# Nanobody variants against the divalent-cation tolerance protein CutA

The surface that this nanobody covers on CutA, a protein from Alphaproteobacteria, combines helices, strands and loops. It is rich in acidic side chains, with aromatic and aliphatic ones among them. All structures and outcomes here are computed predictions of binding, and none comes from an experiment.

Target sequence: MMAEIVEISATYDNRDDALSAARLLVDLQLAACVHVEGPITSIYRWEGKIAEEAEWHLTAKTRTDLRQAAIEHMEKTHPYELPAILSRDIQTSPAFAAWVANETKT

Starting nanobody: QVQLVESGGGLVRPGGSLRLSCAASGSSIKGYTMGWYRQAPGKQRELVARINTKEWPLYADSVKGRFTISRDNAKNAVYLQMNSLKPEDTAVYYCNAKDGYDHRKDYWGQGTQVTVSS

Residues are numbered sequentially along each chain, without an antibody numbering scheme. Every swap is in one of the nanobody's binding loops, CDR1 to CDR3. Each variant is built on and compared with the template, the best design so far.

## Variant 1: R50K

What happens when lysine replaces arginine in CDR2?

Result: The variant scores above the starting design and becomes the template. Arg50 forms a salt bridge with the target's Asp17 and rests against its Pro79. Lys50 keeps the bridge and gives up the proline contact. The slimmer cation may suit the space better, though the contacts alone do not explain the gain.

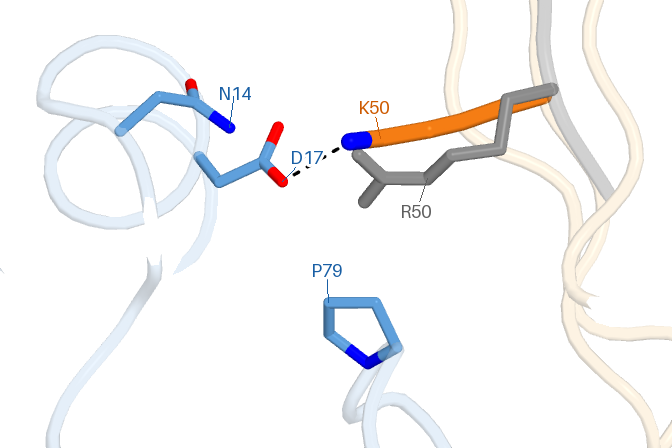
R50K beside the target's Asn14, Asp17 and Pro79, with the old side chain gray, the new one orange and target residues blue. Each close-up shows one of several predicted models, with close polar atoms joined by dashes; only those that persist from model to model count as bonds in the text.

## Variant 2: K50Y and G100R

How do tyrosine in CDR2 and arginine in CDR3 fare together?

Result: They score far below the template, and no reliable binding arrangement is predicted. Tyrosine lacks the charge that pairs Lys50 with the target's Asp17. Arginine adds bulk where Gly100 makes a backbone-to-backbone hydrogen bond with the target's Glu81. Either swap could be responsible.

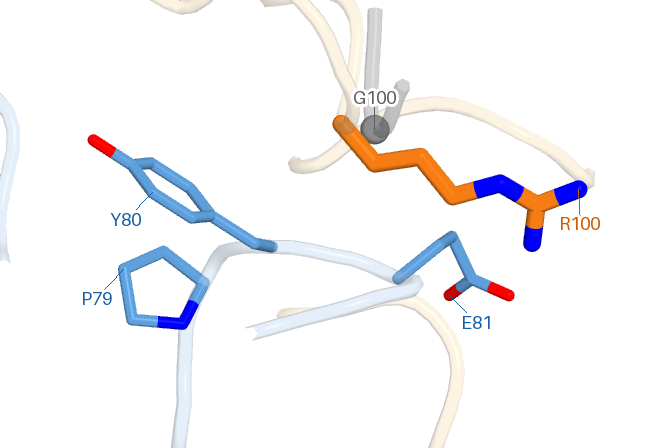
G100R, laid onto the earlier design's pose, near the target's Pro79, Tyr80 and Glu81.

## Variant 3: D102S

What does serine do in place of this CDR3 aspartate?

Result: The variant scores far below the template and has no dependable pose. Asp102 lies against the target's Trp46 and close to its Glu47, so removing the negative charge might be expected to ease repulsion. The aspartate may instead help shape the loop, but its contacts leave the size of the loss unexplained.

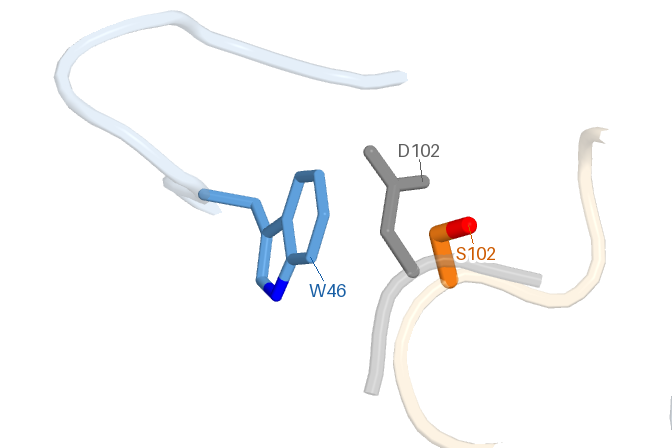
D102S next to the target's Trp46.

## Variant 4: L58V and G100Q

How does a smaller residue in CDR2 combine with a larger one in CDR3?

Result: This pair scores far below the template, leaving the nanobody's placement uncertain. Leu58 only grazes the target's Asp17 and Ser20, so valine has little direct contact to lose. Glutamine may crowd the backbone bond to the target's Glu81, although neither swap is tested alone.

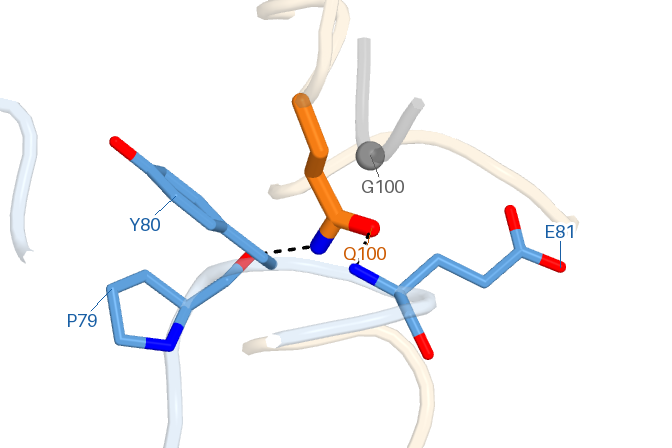
G100Q with the target's Pro79, Tyr80 and Glu81.

## Variant 5: K54A and G100F

What follows from alanine in CDR2 and phenylalanine in CDR3?

Result: Far below the template is where this variant scores, without a trustworthy pose. Alanine removes most of the side chain that Lys54 lays against the target's Lys76. Phenylalanine brings a rigid ring to the spot where glycine approaches the target's backbone. Lost packing and crowding are both plausible causes.

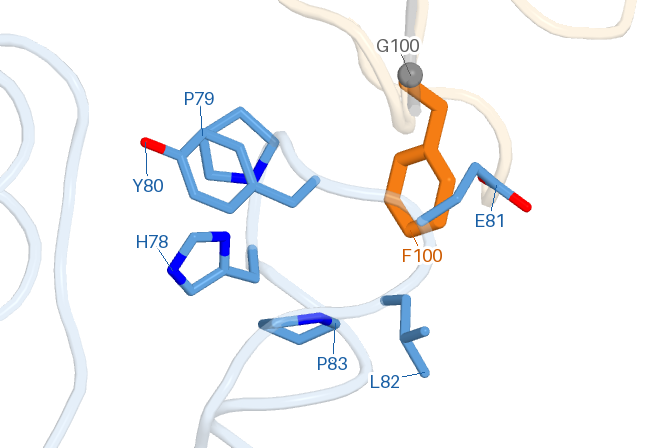
G100F, laid onto the earlier design's pose, beside the target's stretch from His78 to Pro83.

## Variant 6: Y101V

What changes when valine replaces a CDR3 tyrosine?

Result: Valine scores below the template. Like Tyr101, it touches the target's Trp46 and Glu81, but it probably covers less of them than a broad ring does. The nanobody's Thr53 also stops packing against that glutamate.

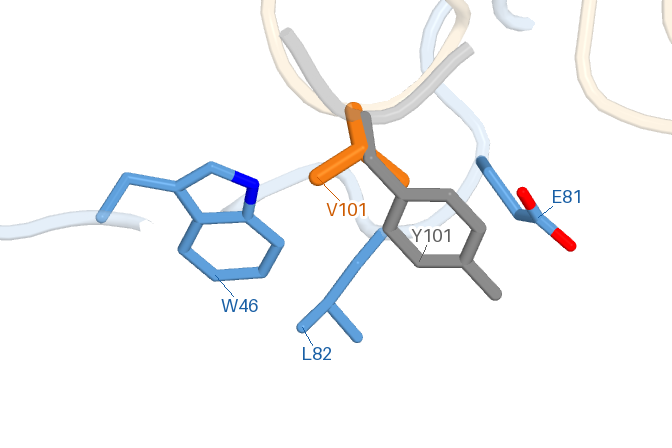
Y101V among the target's Trp46, Glu81 and Leu82.

## Variant 7: K105Q

How does neutral glutamine compare with lysine in CDR3?

Result: The swap scores below the template. Lys105 forms a salt bridge with the target's Glu47, whereas Gln105 finds no lasting partner. Elsewhere, the nanobody's Trp56 gains contact with the target's Leu24, and its Thr53 loses packing against the target's Glu81. The missing charge pair is the simplest explanation.

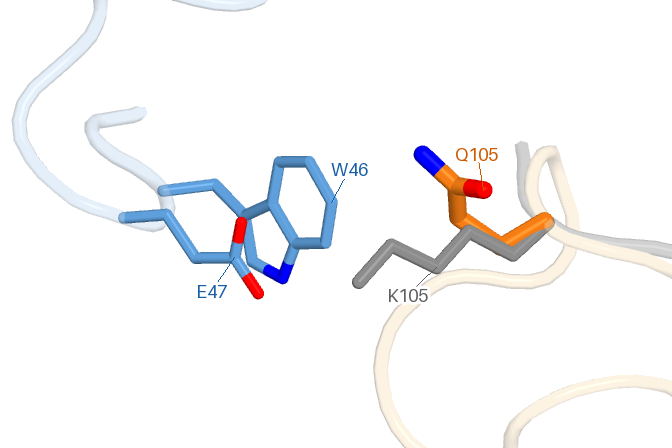
K105Q near the target's Trp46 and Glu47.

## Variant 8: K50R and W56F

What comes of restoring arginine while shrinking an aromatic ring in CDR2?

Result: Together these swaps score below the template. Arg50 keeps the bridge to the target's Asp17 and again touches its Pro79. Trp56 lies against the target's Lys76 and Thr77, while Phe56 meets Leu24 and Thr77 instead. Variant 1 already favors lysine over arginine, so the loss cannot be assigned to phenylalanine.

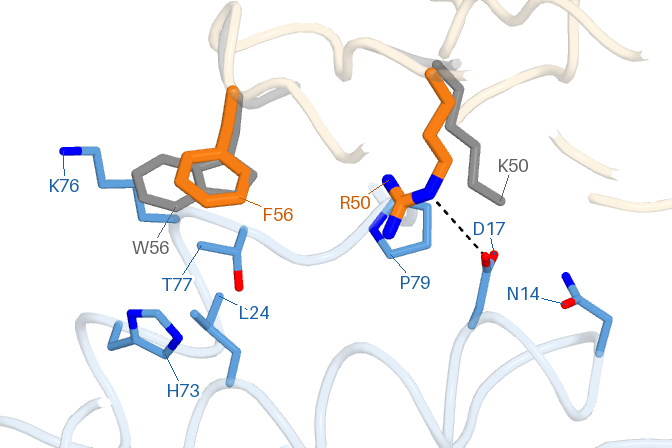
W56F and K50R with the target's Asn14, Asp17, Leu24, His73, Lys76, Thr77 and Pro79.

## Variant 9: T53A and K105I

How do two nonpolar replacements, in CDR2 and CDR3, perform?

Result: The variant scores far below the template, and the prediction offers no convincing complex. Alanine lacks the hydroxyl with which Thr53 can hydrogen-bond to the target's Glu81, and isoleucine cannot form a salt bridge with its Glu47. The two losses may compound, but their shares are unknown.

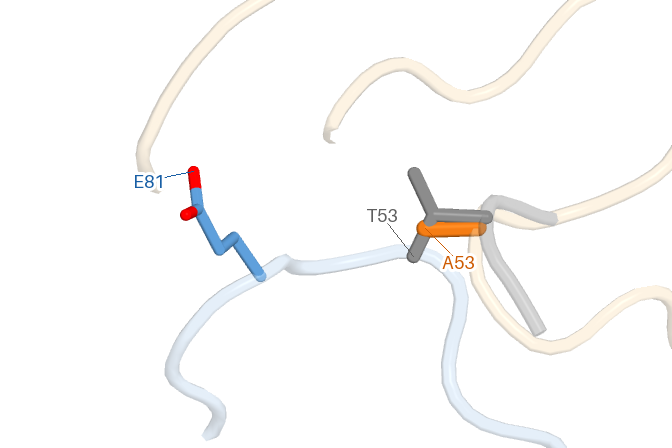
T53A beside the target's Glu81.

## Variant 10: G100M and Y101N

What happens when neighboring CDR3 residues become methionine and asparagine?

Result: With both in place, the design scores far below the template and its pose is unresolved. Methionine adds a long side chain at the backbone bond to the target's Glu81. Asparagine removes the ring lying against the target's Trp46 and Glu81. Either could unsettle this part of the loop.

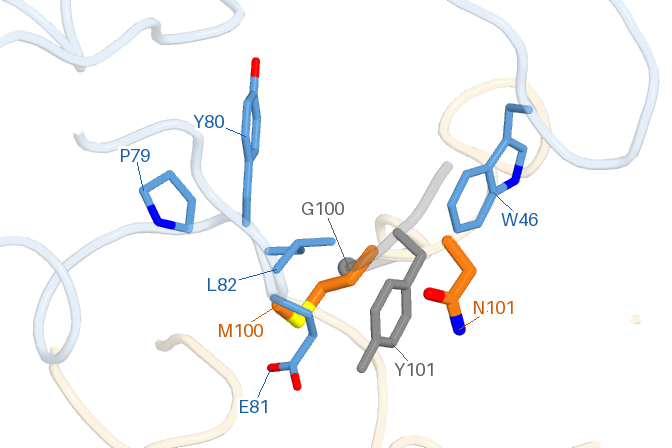
G100M and Y101N, laid onto the earlier design's pose, with the target's Trp46, Pro79, Tyr80, Glu81 and Leu82.

## Variant 11: K50H and R104W

How do histidine in CDR2 and tryptophan in CDR3 compare with the basic residues they replace?

Result: They score far below the template, with no credible placement on CutA. Histidine is shorter than lysine and mostly neutral, so it probably cannot sustain the bridge to the target's Asp17. Arg104 only brushes the target's Ala51 and Glu53 in this template, but tryptophan's bulk could still matter.

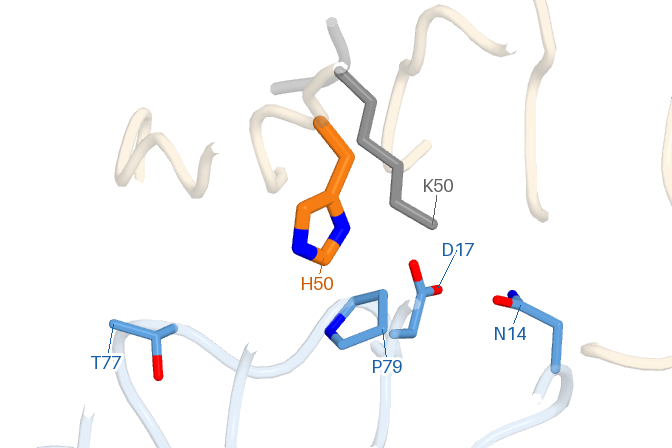
K50H near the target's Asn14, Asp17, Thr77 and Pro79.

## Variant 12: N52F

What is the effect of phenylalanine in place of a CDR2 asparagine?

Result: This single swap scores far below the template and yields no reliable pose. Asn52 hydrogen-bonds to the backbone of the target's Lys76 and His78, where a helix gives way to a loop. Phenylalanine's side chain cannot make such bonds and is probably too large for the site.

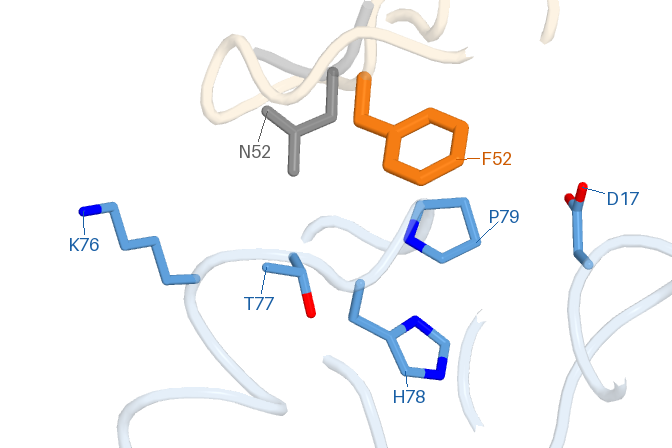
N52F with the target's Asp17, Lys76, Thr77, His78 and Pro79.

## Variant 13: T33L and Y101W

How do leucine in CDR1 and tryptophan in CDR3 fare together?

Result: The pair scores above the template, and both swaps are carried forward. Thr33 hydrogen-bonds to the backbone of the target's Pro79, whereas Leu33 packs against that proline. Trp101 keeps tyrosine's contacts with the target's Trp46 and Glu81 and also reaches Leu82. Broader nonpolar contact may explain the gain, though neither swap can be credited separately.

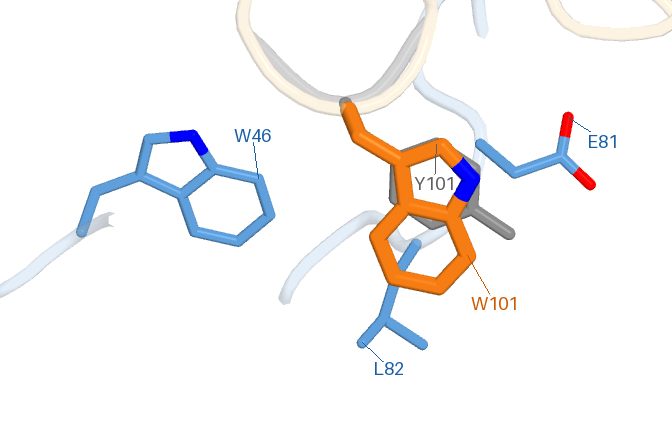
Y101W among the target's Trp46, Glu81 and Leu82.

## Variant 14: L58D and R104E

What do acidic residues do at these CDR2 and CDR3 positions?

Result: The variant scores far below the template, and no clear binding arrangement emerges. In the current template, Arg104 packs against the target's Glu53 and forms a salt bridge with it, while Leu58 skims the target's Asp17 and Ser20. Each swap therefore puts a negative charge near another, making repulsion a likely cause.

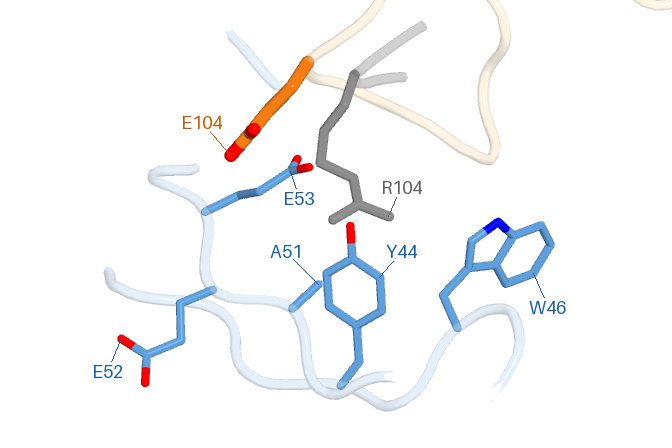
R104E, laid onto the earlier design's pose, near the target's Tyr44, Trp46, Ala51, Glu52 and Glu53.

## Variant 15: G100A

What does adding a methyl group to this CDR3 glycine do?

Result: Alanine scores above the template and is kept. Ala100 preserves the backbone hydrogen bond with the target's Glu81 and now packs against that residue too. The nanobody's His103 gains packing against the target's Asp13 and Glu53, plus a hydrogen bond to its Tyr80. A methyl may fill a small gap and steady the loop where larger side chains would crowd it, although those are tested only alongside other swaps.

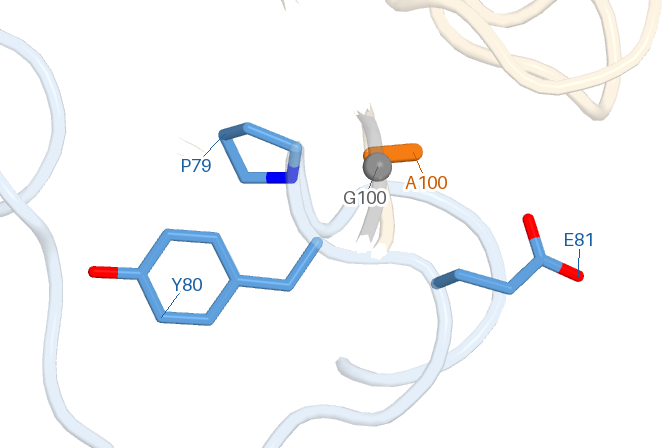
G100A beside the target's Pro79, Tyr80 and Glu81.

## Variant 16: H103K

How does lysine compare with histidine in CDR3?

Result: Lysine scores far below the template. His103 packs against the target's Asp13, Glu53 and Tyr80 and hydrogen-bonds to the last two. Lys103 keeps the Asp13 and Tyr80 contacts and forms salt bridges with the target's Glu53 and Glu55, while the nanobody's Leu33 loses touch with the target's Pro79. These contacts do not readily explain so large a drop. Perhaps the compact ring fits better than a flexible, charged chain.

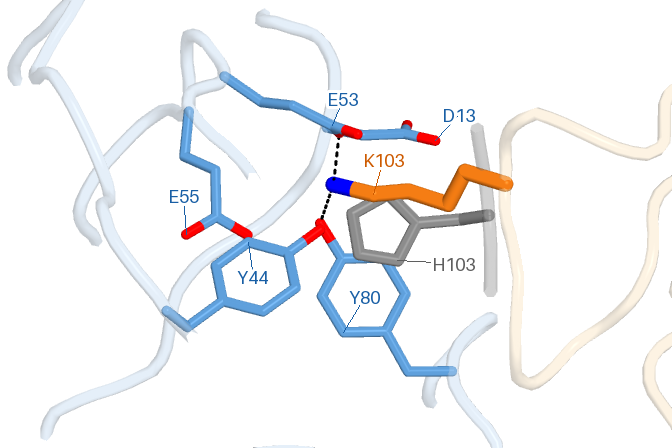
H103K among the target's Asp13, Tyr44, Glu53, Glu55 and Tyr80.

## The final design

Variant 15 is the best overall, carrying T33L, R50K, G100A and Y101W. It scores far above the starting design, and its interface is predicted with moderate confidence.

Final nanobody: QVQLVESGGGLVRPGGSLRLSCAASGSSIKGYLMGWYRQAPGKQRELVAKINTKEWPLYADSVKGRFTISRDNAKNAVYLQMNSLKPEDTAVYYCNAKDAWDHRKDYWGQGTQVTVSS

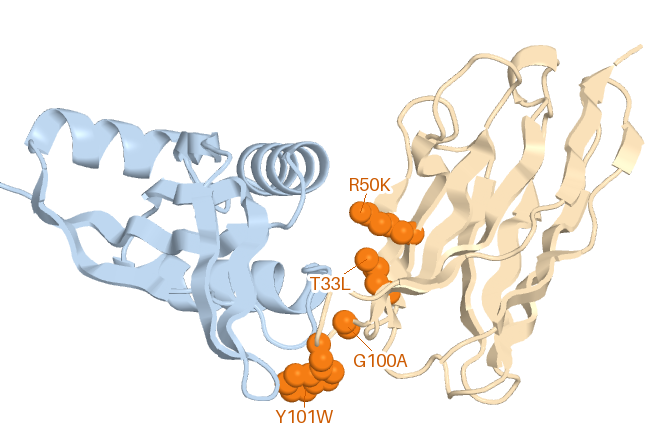
The whole final complex, with CutA pale blue, the nanobody pale orange and side chains that differ from the start as orange spheres.

## What CutA wants from a binder

The predictions favor a close fit along the target's loop from His78 to Leu82. On the nanobody, that means a small polar Asn52 to bond with the target's backbone, a small Ala100 against the target's Glu81, and a broad ring at position 101 spanning its Trp46, Glu81 and Leu82. The nanobody's Thr53 also bonds to that glutamate, and its Leu33 covers the target's Pro79. Its Lys54 and Trp56 rest on the adjoining helical surface, though their individual worth is untested.

Around this core, the final model pairs the nanobody's Lys50, Lys98 and Lys105 with the target's Asp17, Asp13 and Glu47, respectively. Charge matching is not enough, however: the predictions prefer aspartate to serine at nanobody position 102, despite a nearby like charge, and histidine to lysine at 103.

The predictions argue against a bulky nonpolar residue at nanobody position 52, a small one at 101 and loss of the charge at 105. With less certainty, because the evidence comes from paired swaps, they also discourage large side chains at 100, uncharged ones at 50 and acidic ones at 58 and 104.